# Minibinder design against DmsD

The target is DmsD, a bacterial proofreading chaperone of the Tat protein export pathway. Its site is a largely helical surface where nonpolar side chains are bordered by polar residues and loops. A 65-residue minibinder meets it mainly through its own third helix.

Target sequence: MSRTAHYAAAFNVLGICYLFPPDDDSNRAAMRLFTLPGFAQQWPCEVDDTLCLQLSRTAAAGTETLKSAWQSLFAGPGALPAPPWGSVYLDAEGLLQGDSTLALSAFLKQERLKLNTPYPEPADHIGLILFQAAVLASEMRGAAVDTTASSQHLMNWLPRYAQRLDTHGNSPFYSALTRLALTTVQSFIKA

Starting binder: MSKLEKIEEFWEKVKKNPRKFSREEIEKQYEKIKKLAEKDGLDALFLYLDIYGYYYYAFLTLEED

Folding the sequences together gives this model.
Amino acid sequence: MSRTAHYAAAFNVLGICYLFPPDDDSNRAAMRLFTLPGFAQQWPCEVDDTLCLQLSRTAAAGTETLKSAWQSLFAGPGALPAPPWGSVYLDAEGLLQGDSTLALSAFLKQERLKLNTPYPEPADHIGLILFQAAVLASEMRGAAVDTTASSQHLMNWLPRYAQRLDTHGNSPFYSALTRLALTTVQSFIKA
Amino acid sequence: MSKLEKIEEFWEKVKKNPRKFSREEIEKQYEKIKKLAEKDGLDALFLYLDIYGYYYYAFLTLEED
Repeated sequence: MSRTAHYAAAFNVLGICYLFPPDDDSNRAAMRLFTLPGFAQQWPCEVDDTLCLQLSRTAAAGTETLKSAWQSLFAGPGALPAPPWGSVYLDAEGLLQGDSTLALSAFLKQERLKLNTPYPEPADHIGLILFQAAVLASEMRGAAVDTTASSQHLMNWLPRYAQRLDTHGNSPFYSALTRLALTTVQSFIKA
Repeated sequence: MSKLEKIEEFWEKVKKNPRKFSREEIEKQYEKIKKLAEKDGLDALFLYLDIYGYYYYAFLTLEED
């Protein structure tokens, strides 16, 4: 598997973890991945031992613990402690569907990409942006690798998202996951 | 060549030129990797999650309409 294919796979794993509840079959498979020996060696960038251990221990905490955290962070009810949409961090109003969301939509249209999701999440949801990054990393459509989604539509708010999640999210797993996401996206942009 | 290696090779071809493959062809390979991933193999699990993310939610392919 080429290096760009490893980034695409990693972005898809990360996207699944954010978008689906932990009792969904695909998310349970992702949690299992983090507990397997050698996952860090297959990851496309270096994962330090502390982060690797945090991921494995907190992914093993059990489906109900993880589901409770996921509901608090992504589903509600009520205000989310770290809203997982780019426009919350990038736009002056701090609301969904801001100018940064429109810019992402224009970028996707320019690339002739159509986001197909069964849920009415804005395209700048962290899970959906990670799926977009996976497509653009895999050289799909015969095009060269494109880092635009990662650099211009995710990395400009991901550090602030990670910080808010650490401060207010109260979830060791999702804090570790987002640290992994940040490291992986940074590594991809520099590659 | 192993079952896993054949699926990996197919999937790399799909990602480079998805218009060349029918939905039926892709779905057959997806069902194969889903079954292989049930045995907890790290490589199979990674491939399953990659295909899952691409096939079900990252249909960010060239607009065909």

All structures and binding effects here are computed, not measured. Each design mutates the reference, meaning the best binder so far, and its mutations carry forward only if it becomes the new reference.

## Design 1

Mutating glutamate 8 to lysine, tyrosine 52 to alanine and tyrosine 54 to phenylalanine gives a better predicted binder, which becomes the reference. Binder position 52 largely withdraws from target Ile16, Phe20 and Ser26, position 54 leaves target Met140, and position 8 makes no lasting contact. These losses do not explain the gain.

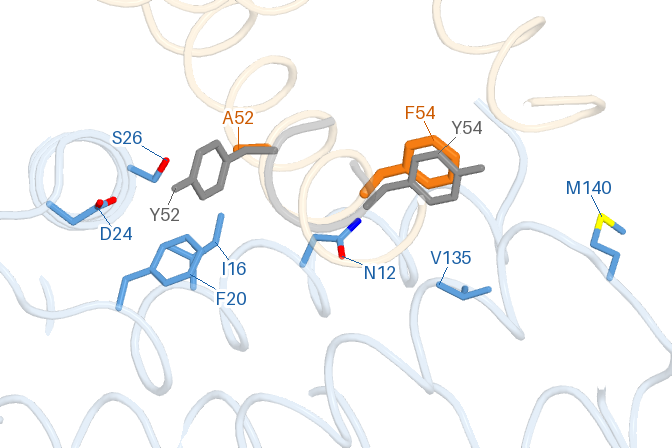
Tyrosine 52 to alanine and tyrosine 54 to phenylalanine (old gray, new orange), with target Ile16, Phe20 and Met140 (blue). In every panel, a dashed line is a polar contact in that particular model; the text goes by what most predictions agree on, which may be fewer bonds.

## Design 2

With phenylalanine 46 to histidine, aspartate 50 to histidine and threonine 61 to isoleucine, the modelled interaction gets much weaker. Binder Phe46 rests against target His6, Ala9, Val13, Leu33, Gln42 and Trp43, whereas histidine keeps only Leu33. Binder His50 retains hydrogen bonding to target Asn12 and binder Ile61 adds packing, so losing the nonpolar ring is the likeliest cause.

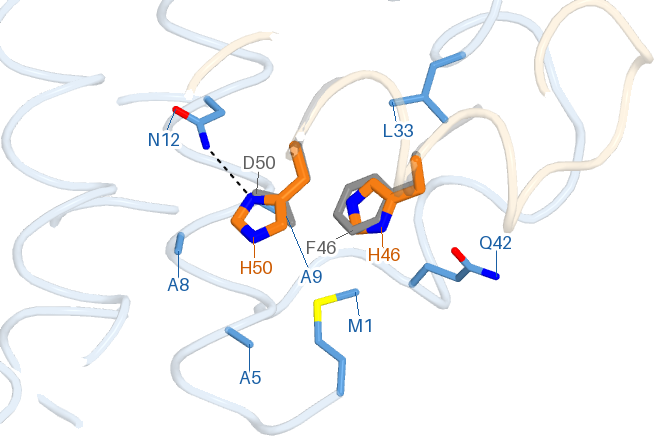
Phenylalanine 46 and aspartate 50 to histidine, with target Ala9, Asn12 and Leu33.

## Design 3

Combining phenylalanine 46 to asparagine, tyrosine 48 to phenylalanine and glutamate 63 to aspartate is computed to be unfavorable. Binder Asn46 hydrogen-bonds to target Gln42, probably a poor exchange for broad aromatic packing. Binder Phe48 also lacks the hydroxyl that bonded to target Ser26, although position 63 gains a backbone hydrogen bond with target Arg112.

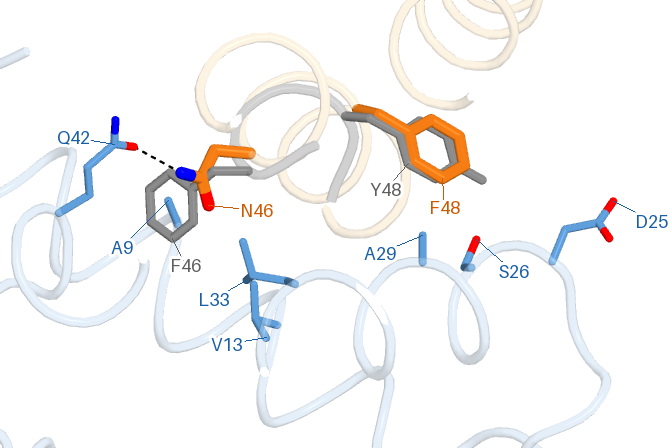
Phenylalanine 46 to asparagine and tyrosine 48 to phenylalanine, with target Ser26 and Gln42.

## Design 4

Changing leucine 42 to valine, leucine 49 to glutamate and tyrosine 56 to arginine is predicted to destabilize the complex greatly. Binder Leu49 lies among target Val13, Ile16, Ala29, Ala30 and Leu33, where burying a charge is probably costly. Binder Arg56 also loses the ring's contacts with target Phe20 and Pro118, and the binder shifts.

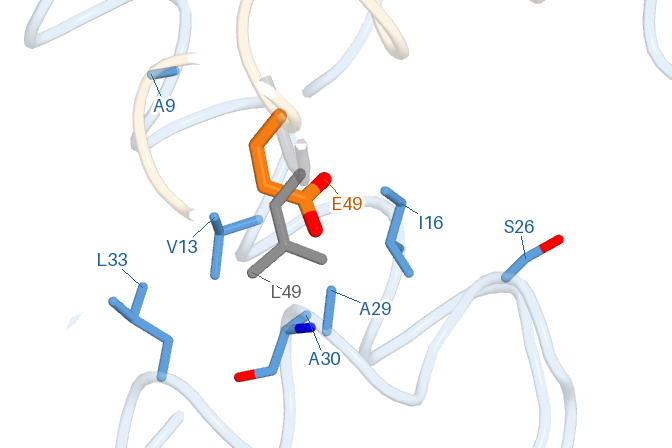
Leucine 49 to glutamate, with target Val13, Ile16 and Leu33.

## Design 5

The modelled interaction gets stronger with leucine 60 to glutamate and threonine 61 to valine, making this the reference. Binder Glu60, late in helix 3, forms a salt bridge with target Lys114, which leucine only grazed. Binder Val61 has no persistent contact here, so charge pairing is a plausible contributor.

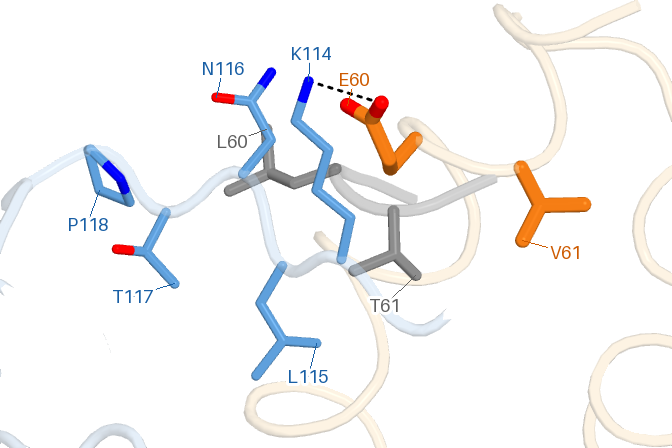
Leucine 60 to glutamate and threonine 61 to valine, with target Lys114 and Asn116.

## Design 6

Together, leucine 42 to valine, aspartate 43 to tyrosine and glutamate 63 to arginine are predicted to stabilize the complex, and the design becomes the reference. Binder Val42 packs less widely, position 43 loses its hydrogen bond to target Gln42, and position 63 stays unengaged. The benefit may be indirect: binder Phe46 now reaches target Ala10, and binder Tyr56 engages target Ile16 and Ser26.

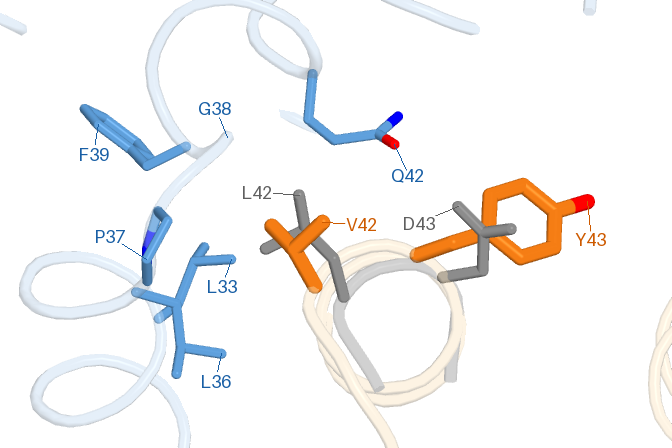
Leucine 42 to valine and aspartate 43 to tyrosine, with target Gly38 and Gln42.

## Design 7

Mutating lysine 34 to glutamate, glutamate 38 to alanine and phenylalanine 54 to isoleucine yields a far poorer predicted binder. Charge reversal at binder position 34, in helix 2, removes a salt bridge to target Asp25, while binder Ile54 loses the ring's contact with target Met140. Either loss could matter.

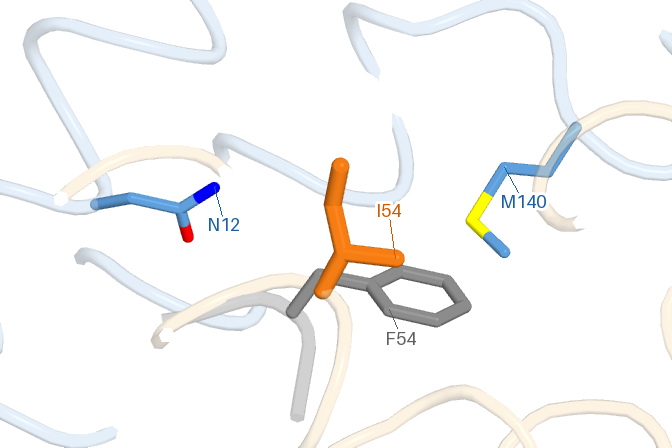
Phenylalanine 54 to isoleucine, with target Asn12 and Met140.

## Design 8

The set of tyrosine 48 to leucine, glycine 53 to serine and alanine 58 to methionine is computed to be strongly unfavorable. Binder Ser53 bonds to target Asn12 and binder Met58 reaches target Leu115, Phe131 and Val135. However, position 48 loses packing against target Ser26 and Ala29, and binder Lys34 loses its salt bridge. Added bulk may disturb how the helix sits.

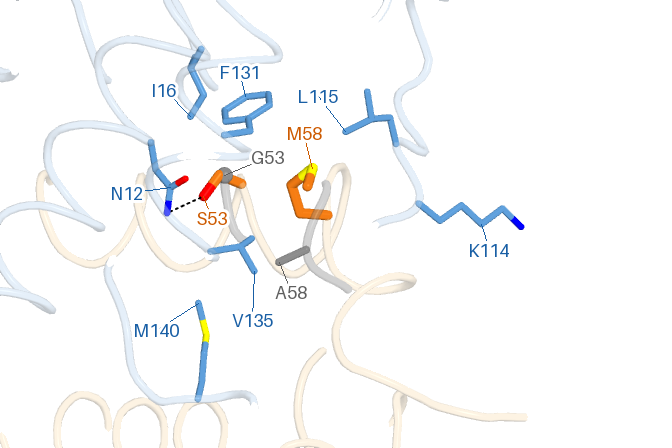
Alanine 58 to methionine and glycine 53 to serine, with target Asn12 and Phe131.

## Design 9

Leucine 45 to valine, phenylalanine 54 to tyrosine and glutamate 64 to valine weaken the modelled interaction. The shorter binder Val45 trades target Arg32 for Leu36. Binder Tyr54 leaves target Met140 and hydrogen-bonds to target Ala134 and Ser138, which may not repay the lost packing.

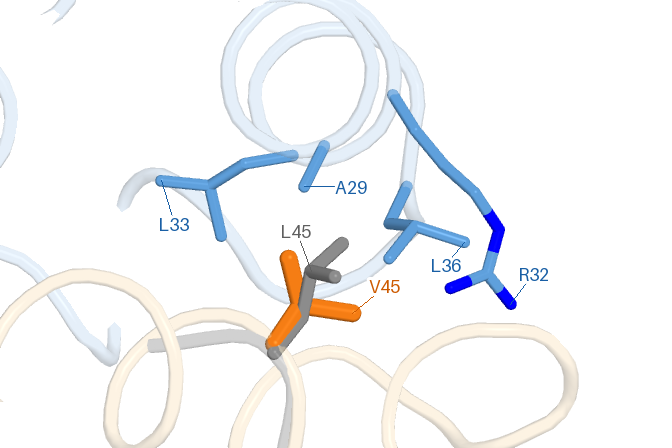
Leucine 45 to valine, with target Arg32, Leu33 and Leu36.

## Design 10

Predicted binding is essentially unchanged by lysine 8 to arginine, lysine 16 to arginine and tyrosine 56 to alanine, so the reference stays. Neither arginine engages the target. Binder Ala56 loses target Ile16 and Ser26 but keeps Phe20 and a backbone hydrogen bond to target Tyr119, suggesting the ring is dispensable.

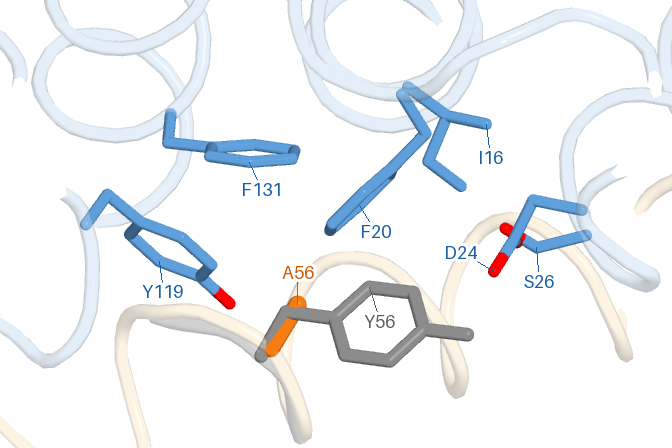
Tyrosine 56 to alanine, with target Phe20, Ser26 and Tyr119.

## Design 11

Pairing lysine 15 to arginine with tyrosine 30 to glutamate makes a poorer predicted binder. Binder position 15, in helix 1, moves from target Met140 to Ala5 and Ser138. Position 30 has no lasting target contact, so any effect there might act through the binder's fold.

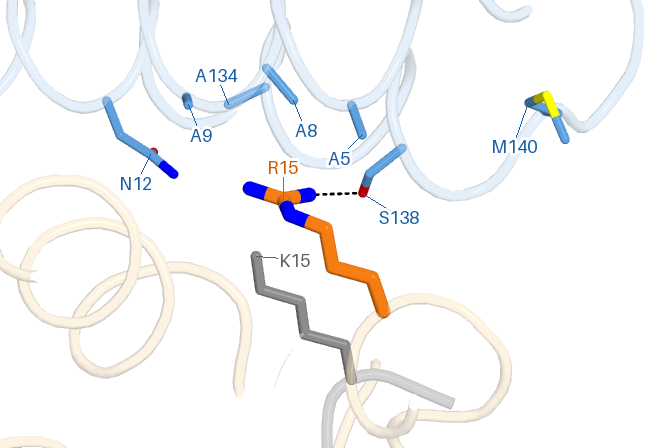
Lysine 15 to arginine, with target Ala5, Ser138 and Met140.

## Design 12

Valine 42 to alanine with glutamate 64 to leucine is computed to be roughly neutral and is not kept. Binder Ala42 holds target Gly38 and exchanges Gln42 for Leu36, while binder Leu64 newly touches target Met140. Position 42 appears tolerant of a small side chain.

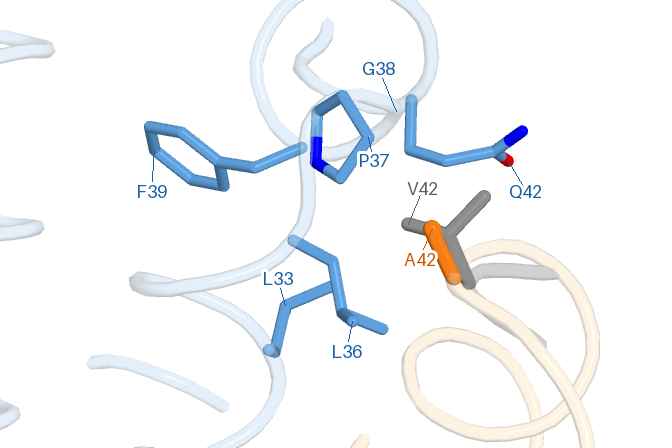
Valine 42 to alanine, with target Leu36, Gly38 and Gln42.

## Design 13

Changing lysine 34 to serine, tyrosine 48 to phenylalanine and glutamate 60 to tyrosine is predicted to destabilize the complex. Binder Ser34 cannot keep the salt bridge to target Asp25, again hinting at its value. Binder Phe48 also loses target Ser26, while position 60 still rests against target Pro118.

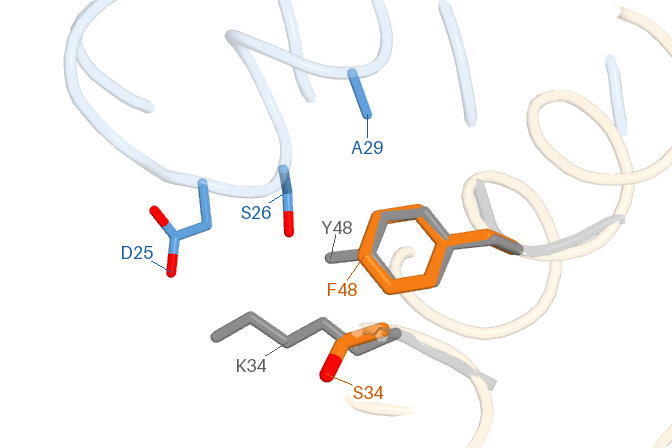
Tyrosine 48 to phenylalanine and lysine 34 to serine, with target Asp25 and Ser26.

## Design 14

After leucine 4 to phenylalanine and tyrosine 56 to phenylalanine, the modelled interaction is about the same, and the reference stands. Binder position 4 lies outside the interface. Binder Phe56 keeps target Phe20 and Tyr119 but cannot hydrogen-bond to target Ser26, so that bond seems to add little.

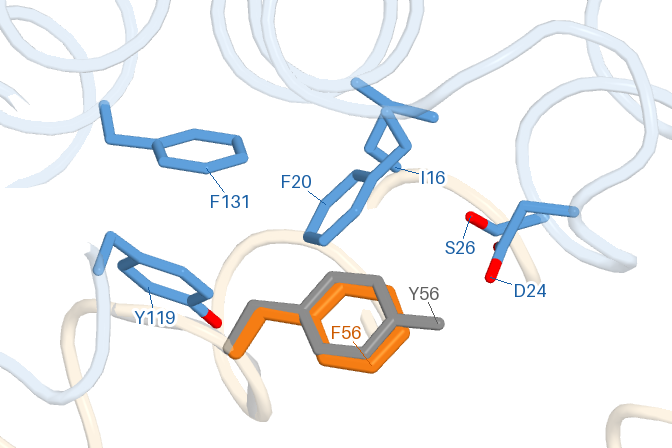
Tyrosine 56 to phenylalanine, with target Phe20, Ser26 and Tyr119.

## Design 15

Lysine 15 to glutamate, leucine 49 to isoleucine and tyrosine 56 to isoleucine produce a much poorer predicted binder. Binder Glu15 still touches target Met140, but position 49 loses target Ser26 and position 56 nearly disengages, including from target Tyr119. Isoleucine branches beside the backbone and may fit these helical positions badly.

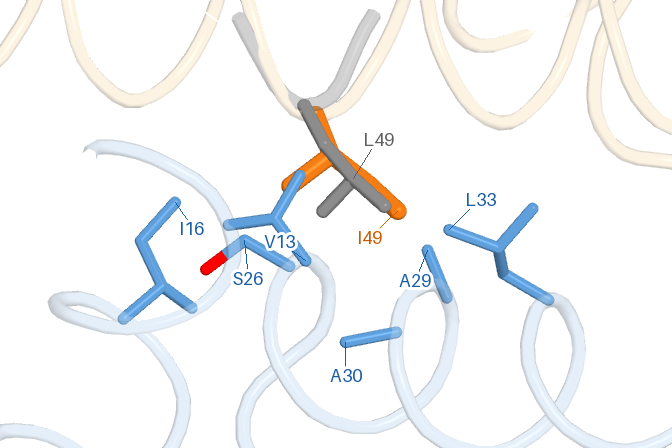
Leucine 49 to isoleucine, with target Val13, Ser26 and Leu33.

## Design 16

Reverting tyrosine 43 to aspartate, phenylalanine 54 to tyrosine and valine 61 to threonine is computed to be highly unfavorable. Binder Asp43 regains its bond to target Gln42, but position 61 loses the reference's backbone hydrogen bond with target Lys114. Binder Tyr54 again leaves target Met140. Both losses may contribute.

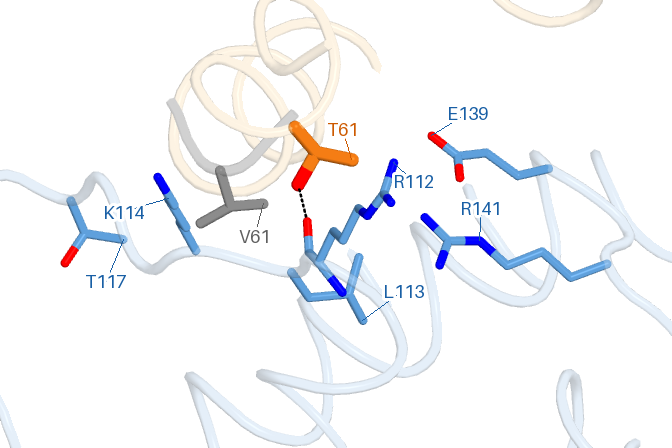
Valine 61 to threonine, with target Leu113 and Lys114.

## Design 17

With leucine 36 to isoleucine, alanine 58 to arginine and aspartate 65 to asparagine, the modelled interaction gets weaker. Of these, only binder Arg58 engages the target. Where alanine made glancing contact, it forms a salt bridge with target Glu139 but approaches target Arg141, whose repulsion may outweigh that pairing.

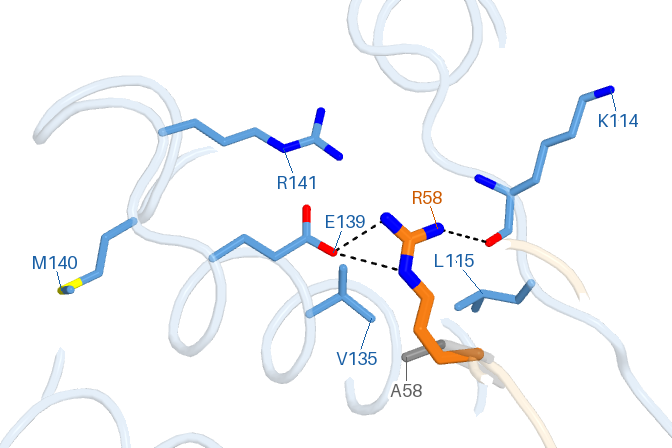
Alanine 58 to arginine, with target Glu139 and Arg141.

## Design 18

Leucine 49 to isoleucine plus leucine 62 to aspartate is predicted to destabilize the complex severely. Binder Ile49 swaps target Ser26 for Ile16, and binder Asp62 loses leucine's packing against target Arg141 without forming a salt bridge. Both Ile49 designs fare badly, suggesting that shape matters, though neither isolates the mutation.

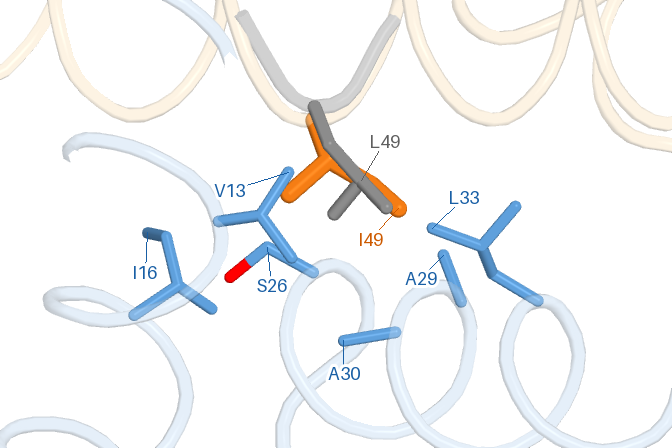
Leucine 49 to isoleucine, with target Ile16, Ser26 and Leu33.

## What the predictions favor

Design 6 is the best overall and a far better predicted binder than the start. It carries the mutations of designs 1, 5 and 6.

Final binder: MSKLEKIKEFWEKVKKNPRKFSREEIEKQYEKIKKLAEKDGVYALFLYLDIAGFYYYAFEVLRED

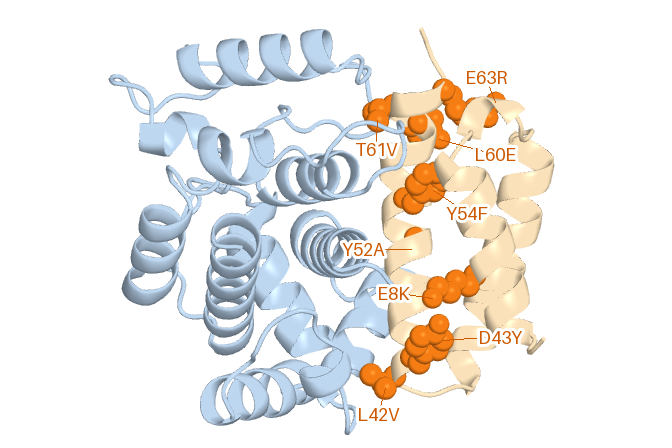
The final complex, with the target pale blue, the binder pale orange and side chains changed from the start as orange spheres.

The predictions favor a nonpolar core on binder helix 3: aromatic Phe46 with Leu45 and Leu49, covering the patch around target Val13, Ala29 and Leu33. Around it they favor binder Lys34 opposite target Asp25, binder Tyr48 beside target Ser26, and binder Phe54 against target Met140. Farther along, binder Val61 and Leu62 lie against target Lys114 and Arg141. Binder Asp50 bonds to target Asn12, and binder Tyr57, never mutated, covers target Phe131 and Val135. Binder positions 42 and 56 appear to accept alanine.

On the binder, the predictions argue against polar residues at 46, glutamate or isoleucine at 49, loss of the positive charge at 34, bulky residues at 58 and aspartate at 62. Because every design combines mutations, each of these preferences remains an inference.